# Mutational analysis of a minibinder against a Bacteroidota two-component transcriptional regulatory protein

A helical phenylalanine, enclosed by side chains from the binder's third and fourth helices, was the most distinctive residue of the site. The target was a two-component system transcriptional regulatory protein from Bacteroidota, possibly a single domain of it, and the binder was a 94-residue minibinder. Nothing here was measured; all structures and outcomes were computed.

Target sequence: MQRKATDTVADSKQFEFKIGRFDLNSKLRFLKLDGGEPSKLSPKENELLRLLALHENDLMPRELALTKIWRDDNYFTSRSMDVYIAKLRKYLKPDPNVEILNIHGEGFRLVINNK

Starting binder: QLLDYLESLESELEDPKNFKVAIEIAIKYLHKFLKYYYNNEKIKRIIQEAIPEIRDIYLDDIDTDDDDDDDTEDVILEAAKSIIQYIIKIIRKQ

Structure prediction before any mutation:
């Protein structure tokens, strides 16, 4: 069964992303708006935004994010992830074309309206 | 007795004036619970899993305290409250 061992999106070597008006450098944990001064992301904020960007406009499964970033999928890591999603929404708010949607019971989707 | 204090902290998290202080006190009581329940592997494991996640919520918010909007602060408080309530529920089922 290839699905358990071959989530190639999660295995990506892409570390730089264009997210609407934002530029993410996930190696340096820098998020820039409109080419301005970078803001430094915490490690989990950075890894979560990177994983969302790798799944751009598609489902990022909750279990994938918890297992890959939190190293455990339990009640407490789920509550922690909700906090990090809220923080990312705050950081991305300046660009109304960028949105993190909650896909109830399944995970999250980073939506970038290309216009 | 220890449970009564944790329940009191649960009430403090409903009023966010000093949620950082409430979180710090909650972590201290969870460590006390860990010592008190050292012979109960289920309770011990649950508390050991909870402490780092509550701490991460507090530590990762250091730079954003002045920048947090009301919505983000509400999510942080609800997450901390949910964790405490879950632990209280598990301990009560002893």
């Amino acid at each position: 069964m290839q699905r358990k061992a071959t989530d190639t999106v999660a295995d990506s070597k892409q570390f730089e992303f264009k997210i609407g008006r934002f530029d993410l450098n996930s190696k340096l944990r820098f998020l820039k708006l409109d080419g301005g001064e970078p803001s430094k992301l915490s490690p989990k904020e950075n890894e979560l935004l990177r994983l969302l960007a790798l799944h751009e406009n598609d489902l990022m499964p909750r279990e994938l994010a918890l297992t890959k970033i939190w190293r455990d999928d339990n009640y407490f890591t789920s509550r922690s992830m909700d906090v990090y999603i809220a923080k990312l929404r705050k950081y991305l708010k300046p660009d109304p074309n960028v949105e993190i949607l909650n896909i109830h019971g399944e995970g999250f989707r980073l939506v970038i309206n290309n216009k | 007795q220890l449970l009564d204090y944790l329940e009191s902290l649960e009430s403090e998290l409903e009023d966010p004036k000093n949620f950082k202080v409430a979180i710090e006190i909650a972590i201290k009581y969870l460590h006390k619970f860990l010592k008190y329940y050292y012979n109960n592997e289920k309770i011990k494991r649950i508390i050991q899993e909870a402490i780092p996640e509550i701490r991460d919520i507090y530590l990762d918010d250091i730079d954003t305290d002045d920048d947090d909007d009301d919505d983000t602060e509400d999510v942080i408080l609800e997450a901390a409250k949910s964790i405490i309530q879950y632990i209280i529920k598990i301990i009560r089922k002893q």

Around target Phe76 lay Trp70, Tyr75, Arg79, Ser80 and Val83, while an acidic binder loop reached target Lys87, Lys90 and Lys93. At each step, a script applied mutations to the binder that was then the running best.

## Step 1. p.Glu49Gln/p.Ala79Val

Predicted binding under p.Glu49Gln/p.Ala79Val was improved. In binder helix 3, Gln49 still rested on target Phe76 but no longer placed a negative charge near target Asp72. In helix 4, binder Val79 reached target Val83 as well as Arg79. Relief of repulsion, fuller packing or both may have helped, and the variant became the running best.

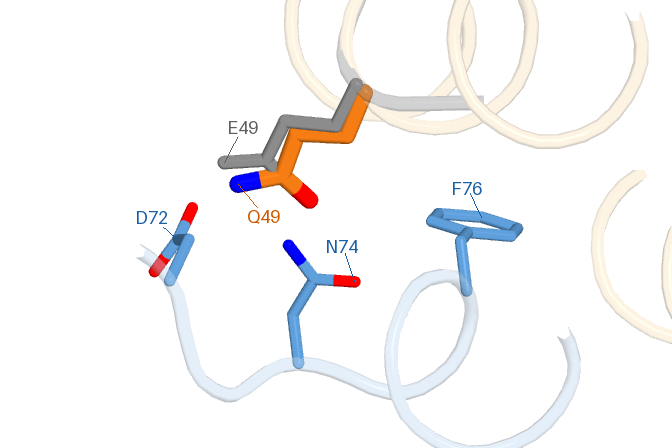
Binder p.Glu49Gln, with the old side chain in gray, the new in orange, and target Asp72, Asn74 and Phe76 in blue. In every panel, a dashed line is a polar contact in that particular model; the text counts only contacts that most of the models share.

## Step 2. p.Asp68Glu/p.Ser82Trp

For p.Asp68Glu/p.Ser82Trp, the prediction was greatly weakened binding relative to the running best. Binder Trp82 lay against target Tyr75, Phe76 and Arg79 but gave up the serine's hydrogen bond to that arginine. Binder Glu68 retained the salt bridge to target Lys90 and lost the one to Lys87. The added aromatic surface apparently did not repay the polar losses.

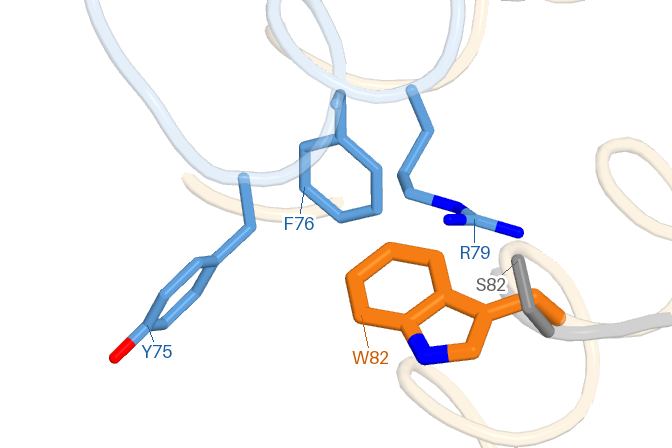
Binder p.Ser82Trp beside target Tyr75, Phe76 and Arg79.

## Step 3. p.Glu53Asp/p.Asp66Leu

Next to the running best, the p.Glu53Asp/p.Asp66Leu variant was predicted to bind far worse. Binder Glu53, in helix 3, had hydrogen-bonded to target Trp70 and touched Phe76, Thr77 and Ser80. Aspartate kept the charge but lost Trp70 and Thr77, suggesting that reach mattered. In the loop, binder Leu66 only grazed target Lys90, whereas the original aspartate had rested on target Tyr91.

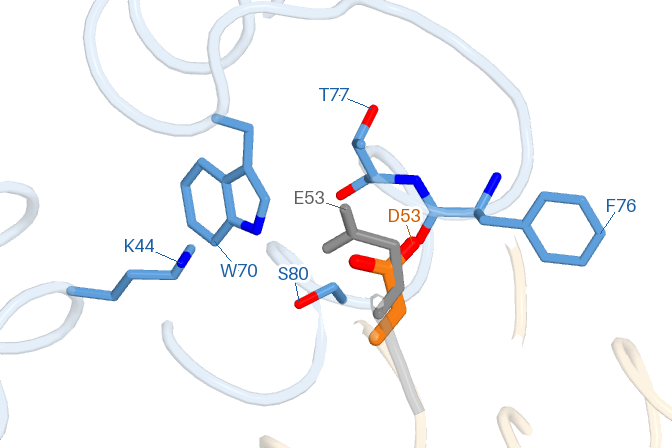
Binder p.Glu53Asp with target Trp70, Phe76, Thr77 and Ser80.

## Step 4. p.Ile46Leu/p.Val79Ile

The consequence of p.Ile46Leu/p.Val79Ile was a large fall in predicted binding. Binder Leu46 still met target Phe76, and binder Ile79 added target Asp82 to its contacts with Arg79 and Val83. Meanwhile, binder Asp61 and Asp68 lost their salt bridges to target lysines. Altered branching or extra bulk may have shifted the fit.

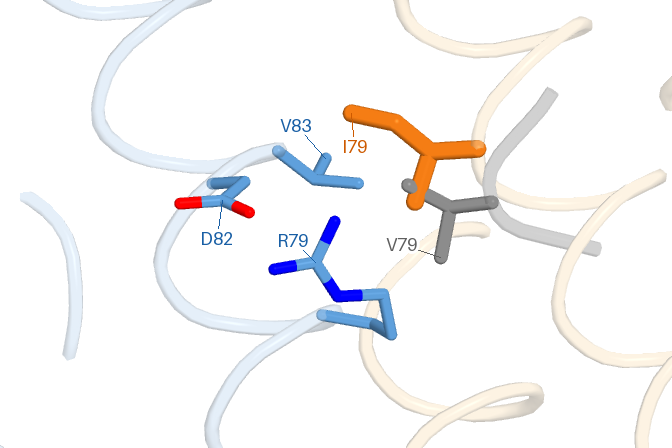
Binder p.Val79Ile with target Arg79, Asp82 and Val83.

## Step 5. p.Glu53Phe/p.Asp67Tyr

Put simply, the p.Glu53Phe/p.Asp67Tyr variant was expected to bind much worse. Binder Phe53 touched the same target residues as glutamate, but its ring did not replace the hydrogen bond to target Trp70. Binder Tyr67 made no lasting contact, where aspartate had formed a backbone hydrogen bond with target Lys90. Either polar loss could have contributed.

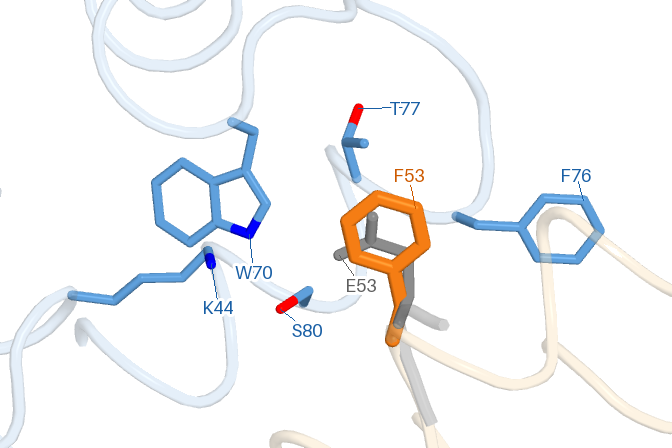
Binder p.Glu53Phe among target Trp70, Phe76, Thr77 and Ser80.

## Step 6. p.Ile76Val/p.Val79Ala

Modelled binding under p.Ile76Val/p.Val79Ala was impaired. Both mutations trimmed side chains on binder helix 4: Val76 still reached target Val83, but binder Ala79 kept only target Arg79. Binder Asp68 also lost its salt bridges. Thinner nonpolar cover over target Val83 was a plausible cause, consistent with step 1.

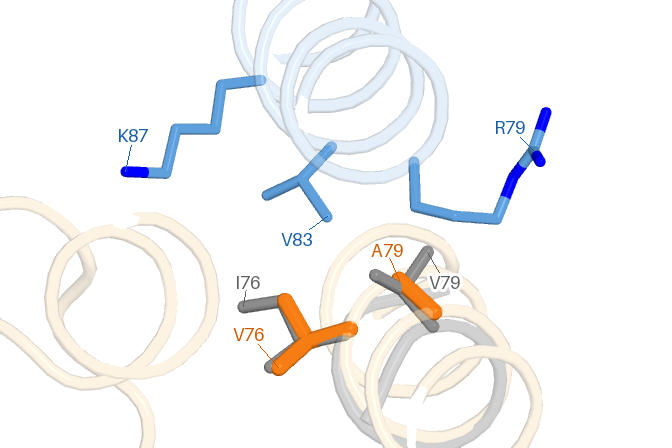
Binder p.Ile76Val/p.Val79Ala with target Arg79, Val83 and Lys87.

## Step 7. p.Val75Ala/p.Ile87Gln

For p.Val75Ala/p.Ile87Gln, computed binding was far weaker than that of the running best. Binder Val75 had covered target Val83 and Ala86, and binder Ile87 had leaned on target Phe76. The variant could not be placed reliably, so its contacts were unknown. Shrinking one side chain and making the other polar may have loosened helix 4 at both patches.

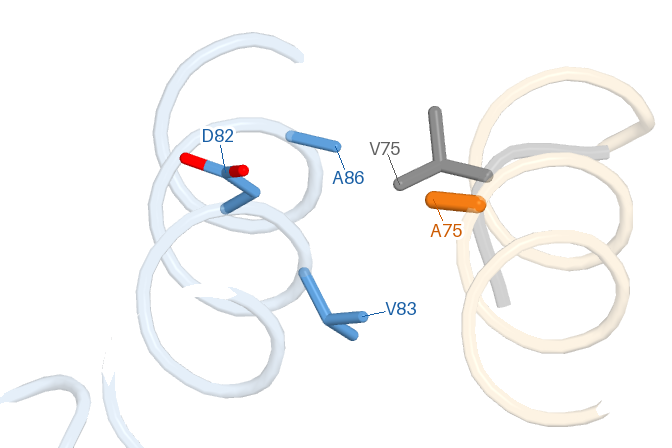
Binder p.Val75Ala with target Asp82, Val83 and Ala86.

## Step 8. p.Glu53Ser/p.Ile76Ala

Compared with the running best, the p.Glu53Ser/p.Ile76Ala variant was predicted to bind much worse. Binder Ser53 retained only target Phe76, probably being too short to reach Trp70, Thr77 and Ser80. Binder Ala76 still touched target Val83, though with less nonpolar surface to offer.

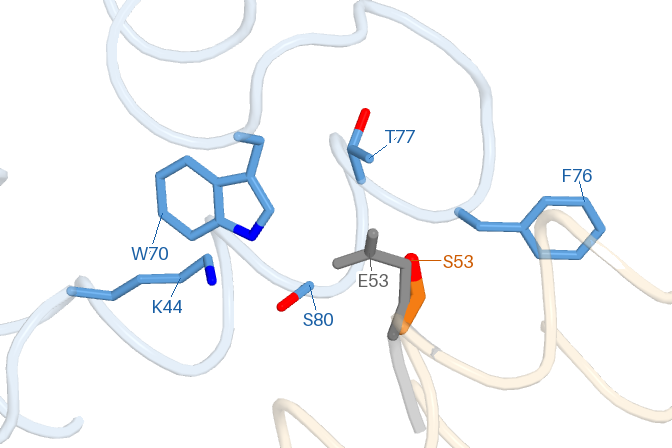
Binder p.Glu53Ser with target Trp70, Phe76, Thr77 and Ser80.

## Step 9. p.Ile57Leu/p.Tyr86Glu

When p.Ile57Leu/p.Tyr86Glu was introduced, predicted binding roughly held. Binder Leu57, in the loop, kept target Val83 and lost Ser80. Binder Glu86 lay against target Tyr75 and Phe76 as tyrosine had, suggesting that this contact did not require a ring. The step 1 design remained the running best.

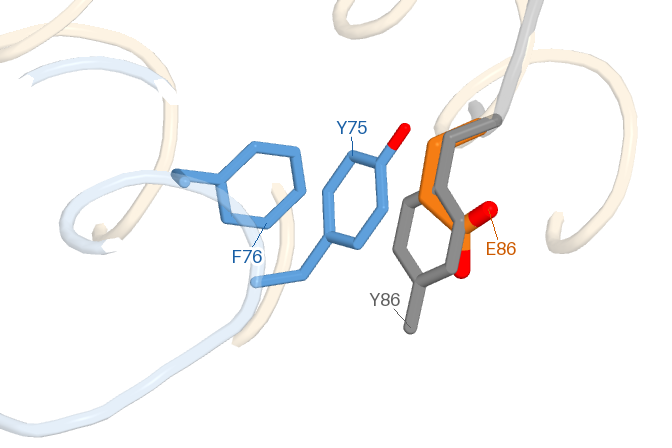
Binder p.Tyr86Glu beside target Tyr75 and Phe76.

## Step 10. p.Ala50Val/p.Ser82Asp

In short, the p.Ala50Val/p.Ser82Asp variant was expected to bind far worse. Binder Asp82 exchanged a hydrogen bond with target Arg79 for a salt bridge. Binder Val50 stayed on target Phe76, but nearby binder Glu53 lost contact with target Phe76 and Thr77. Valine may have crowded the ring, or desolvating the aspartate may have cost more than its salt bridge returned.

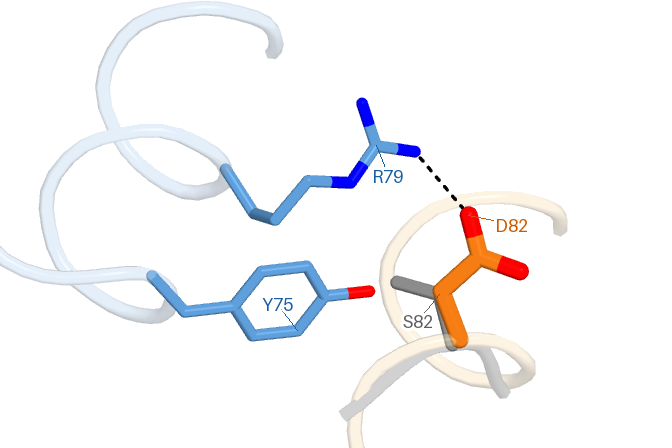
Binder p.Ser82Asp with target Tyr75 and Arg79.

## Step 11. p.Asp69Trp/p.Tyr86Met

Predicted binding under p.Asp69Trp/p.Tyr86Met was impaired. Binder Trp69 kept target Lys90 and gained Tyr91, but forfeited the salt bridge to target Lys93. Binder Met86 preserved the contacts with target Tyr75 and Phe76. The lost charge pair offered the more visible explanation, although neither mutation was tested alone.

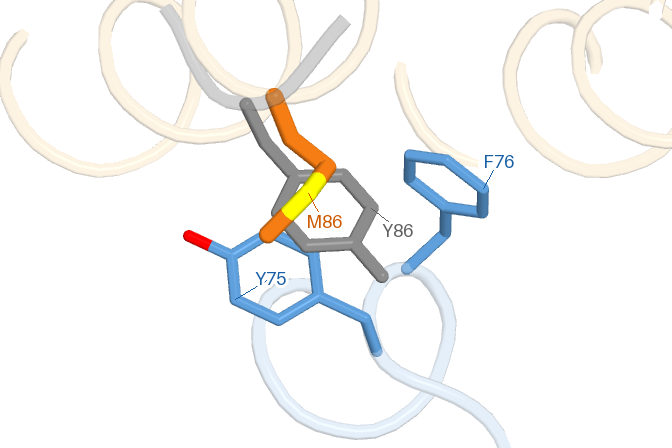
Binder p.Tyr86Met beside target Tyr75 and Phe76.

## Step 12. p.Ala50Tyr/p.Glu53Asp

For p.Ala50Tyr/p.Glu53Asp, the prediction was greatly weakened binding relative to the running best. No dependable binding arrangement emerged. Binder Ala50 had sat directly against target Phe76, where tyrosine may not have fitted, and binder Asp53 had already failed to reach target Trp70 in step 3.

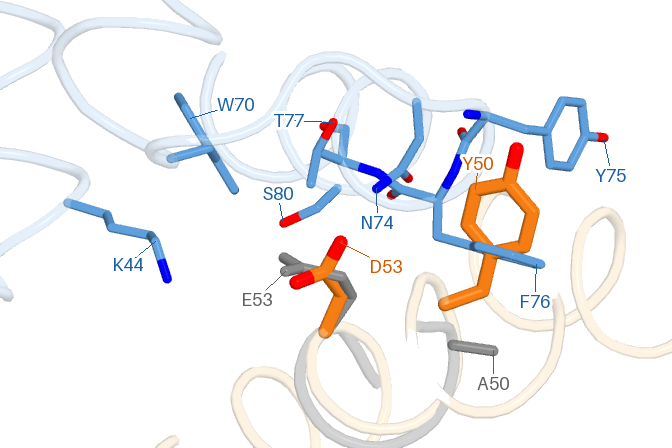
Binder p.Ala50Tyr/p.Glu53Asp superimposed on the earlier design's pose, with target Trp70, Asn74, Phe76 and Ser80.

## Step 13. p.Ile57Leu/p.Ile83Met

Next to the running best, the p.Ile57Leu/p.Ile83Met variant was predicted to bind better. Binder Ile83, in helix 4, had touched only target Phe76, whereas the longer, flexible methionine also reached target Arg79 and Ser80. Binder Leu57 merely brushed target Val83, and binder Asp56 traded its salt bridge with target Lys44 for a hydrogen bond to Tyr84. Because p.Ile57Leu had appeared without a gain in step 9, methionine seemed the likelier contributor, though it was not isolated. Both mutations were carried forward in the new running best.

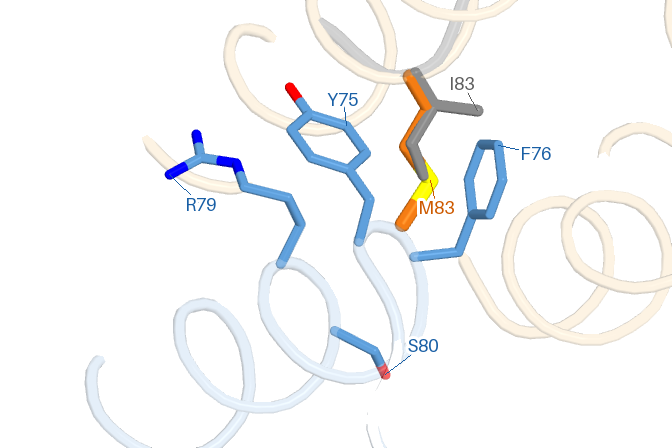
Binder p.Ile83Met among target Tyr75, Phe76, Arg79 and Ser80.

## Step 14. p.Asp56Glu/p.Asp60Glu

The consequence of p.Asp56Glu/p.Asp60Glu was essentially unchanged predicted binding. Binder Glu56 kept the hydrogen bond to target Tyr84 and added a salt bridge to Lys44. Binder Glu60 paired with target Lys87, where aspartate had lacked a stable partner. Competition from water may have offset these charge pairs, and the mutations were not kept.

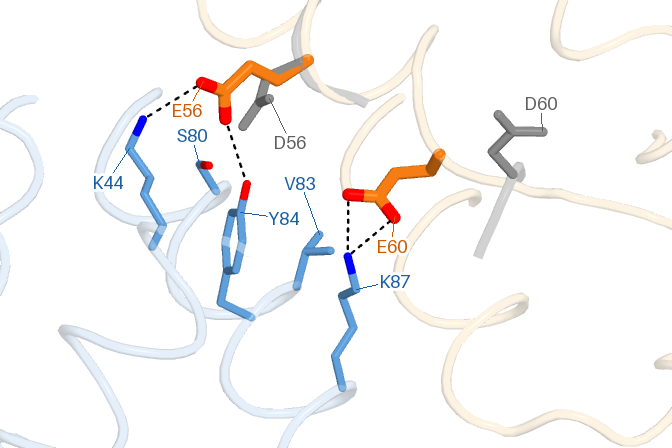
Binder p.Asp56Glu/p.Asp60Glu with target Lys44, Tyr84 and Lys87.

## Step 15. p.Leu57Met/p.Glu78Asp

Put plainly, the p.Leu57Met/p.Glu78Asp variant was expected to bind worse. Binder Met57 met target Val83 more fully, and binder Asp78 maintained the salt bridge to target Arg79. Binder Asp56 switched from target Tyr84 back to Lys44. These contacts did not clearly explain the decline.

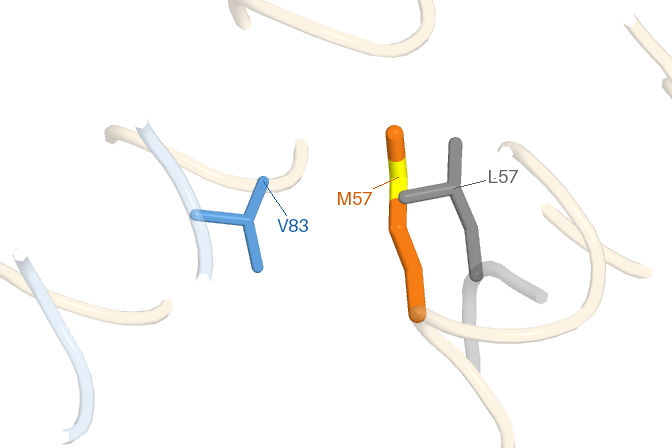
Binder p.Leu57Met beside target Val83.

## Step 16. p.Asp56Glu/p.Tyr86Glu

Modelled binding under p.Asp56Glu/p.Tyr86Glu was about preserved. Binder Glu56 again added target Lys44 while holding Tyr84, and binder Glu86 stayed against target Tyr75 and Phe76. As in steps 9 and 14, glutamate appeared tolerated at these positions, and the running best stood.

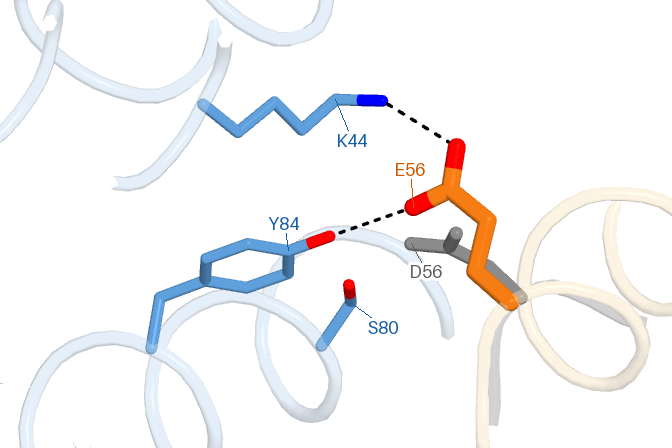
Binder p.Asp56Glu with target Lys44, Ser80 and Tyr84.

## Final design and interface preferences

The best design overall came from step 13 and carried p.Glu49Gln/p.Ile57Leu/p.Ala79Val/p.Ile83Met. It was predicted to bind far better than the starting binder, with a confidently modelled interface.

Final binder: QLLDYLESLESELEDPKNFKVAIEIAIKYLHKFLKYYYNNEKIKRIIQQAIPEIRDLYLDDIDTDDDDDDDTEDVILEVAKSMIQYIIKIIRKQ

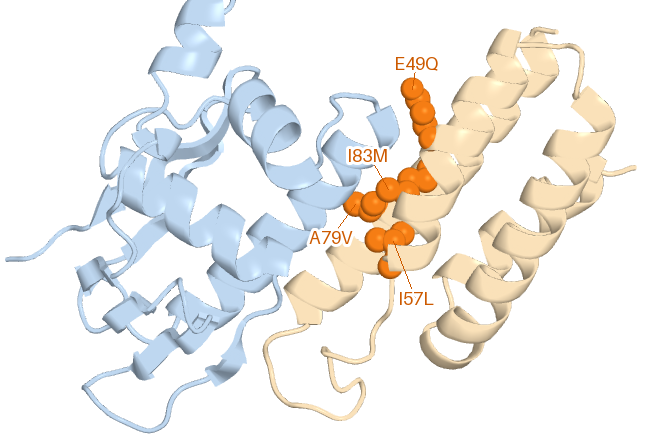
The final complex, with the target in pale blue, the binder in pale orange, and side chains differing from the start as orange spheres.

The predictions favored closely fitted nonpolar side chains around target Phe76, supplied by binder Ile46, a small Ala50, a flexible Met83 and Ile87, with neutral Gln49 alongside. Over target Val83, they favored binder Val75, Ile76 and Val79. Since mutations came in pairs, these assignments to individual positions remained inferences.

Among polar residues, the predictions favored a long hydrogen-bond acceptor at binder Glu53, which bonded to target Trp70 earlier and to Ser80 in the final model; every variant replacing it fared far worse. They also favored a small, neutral binder Ser82 facing target Arg79, and an acidic loop near the target lysines. Binder positions 56, 60 and 86 accepted glutamate without evident gain.

The changes to avoid, by these predictions, were extra bulk at binder positions 50 and 82, an acid near target Asp72, a side chain larger or smaller than valine at binder position 79, and trimmed or polar replacements at binder positions 75, 76 and 87.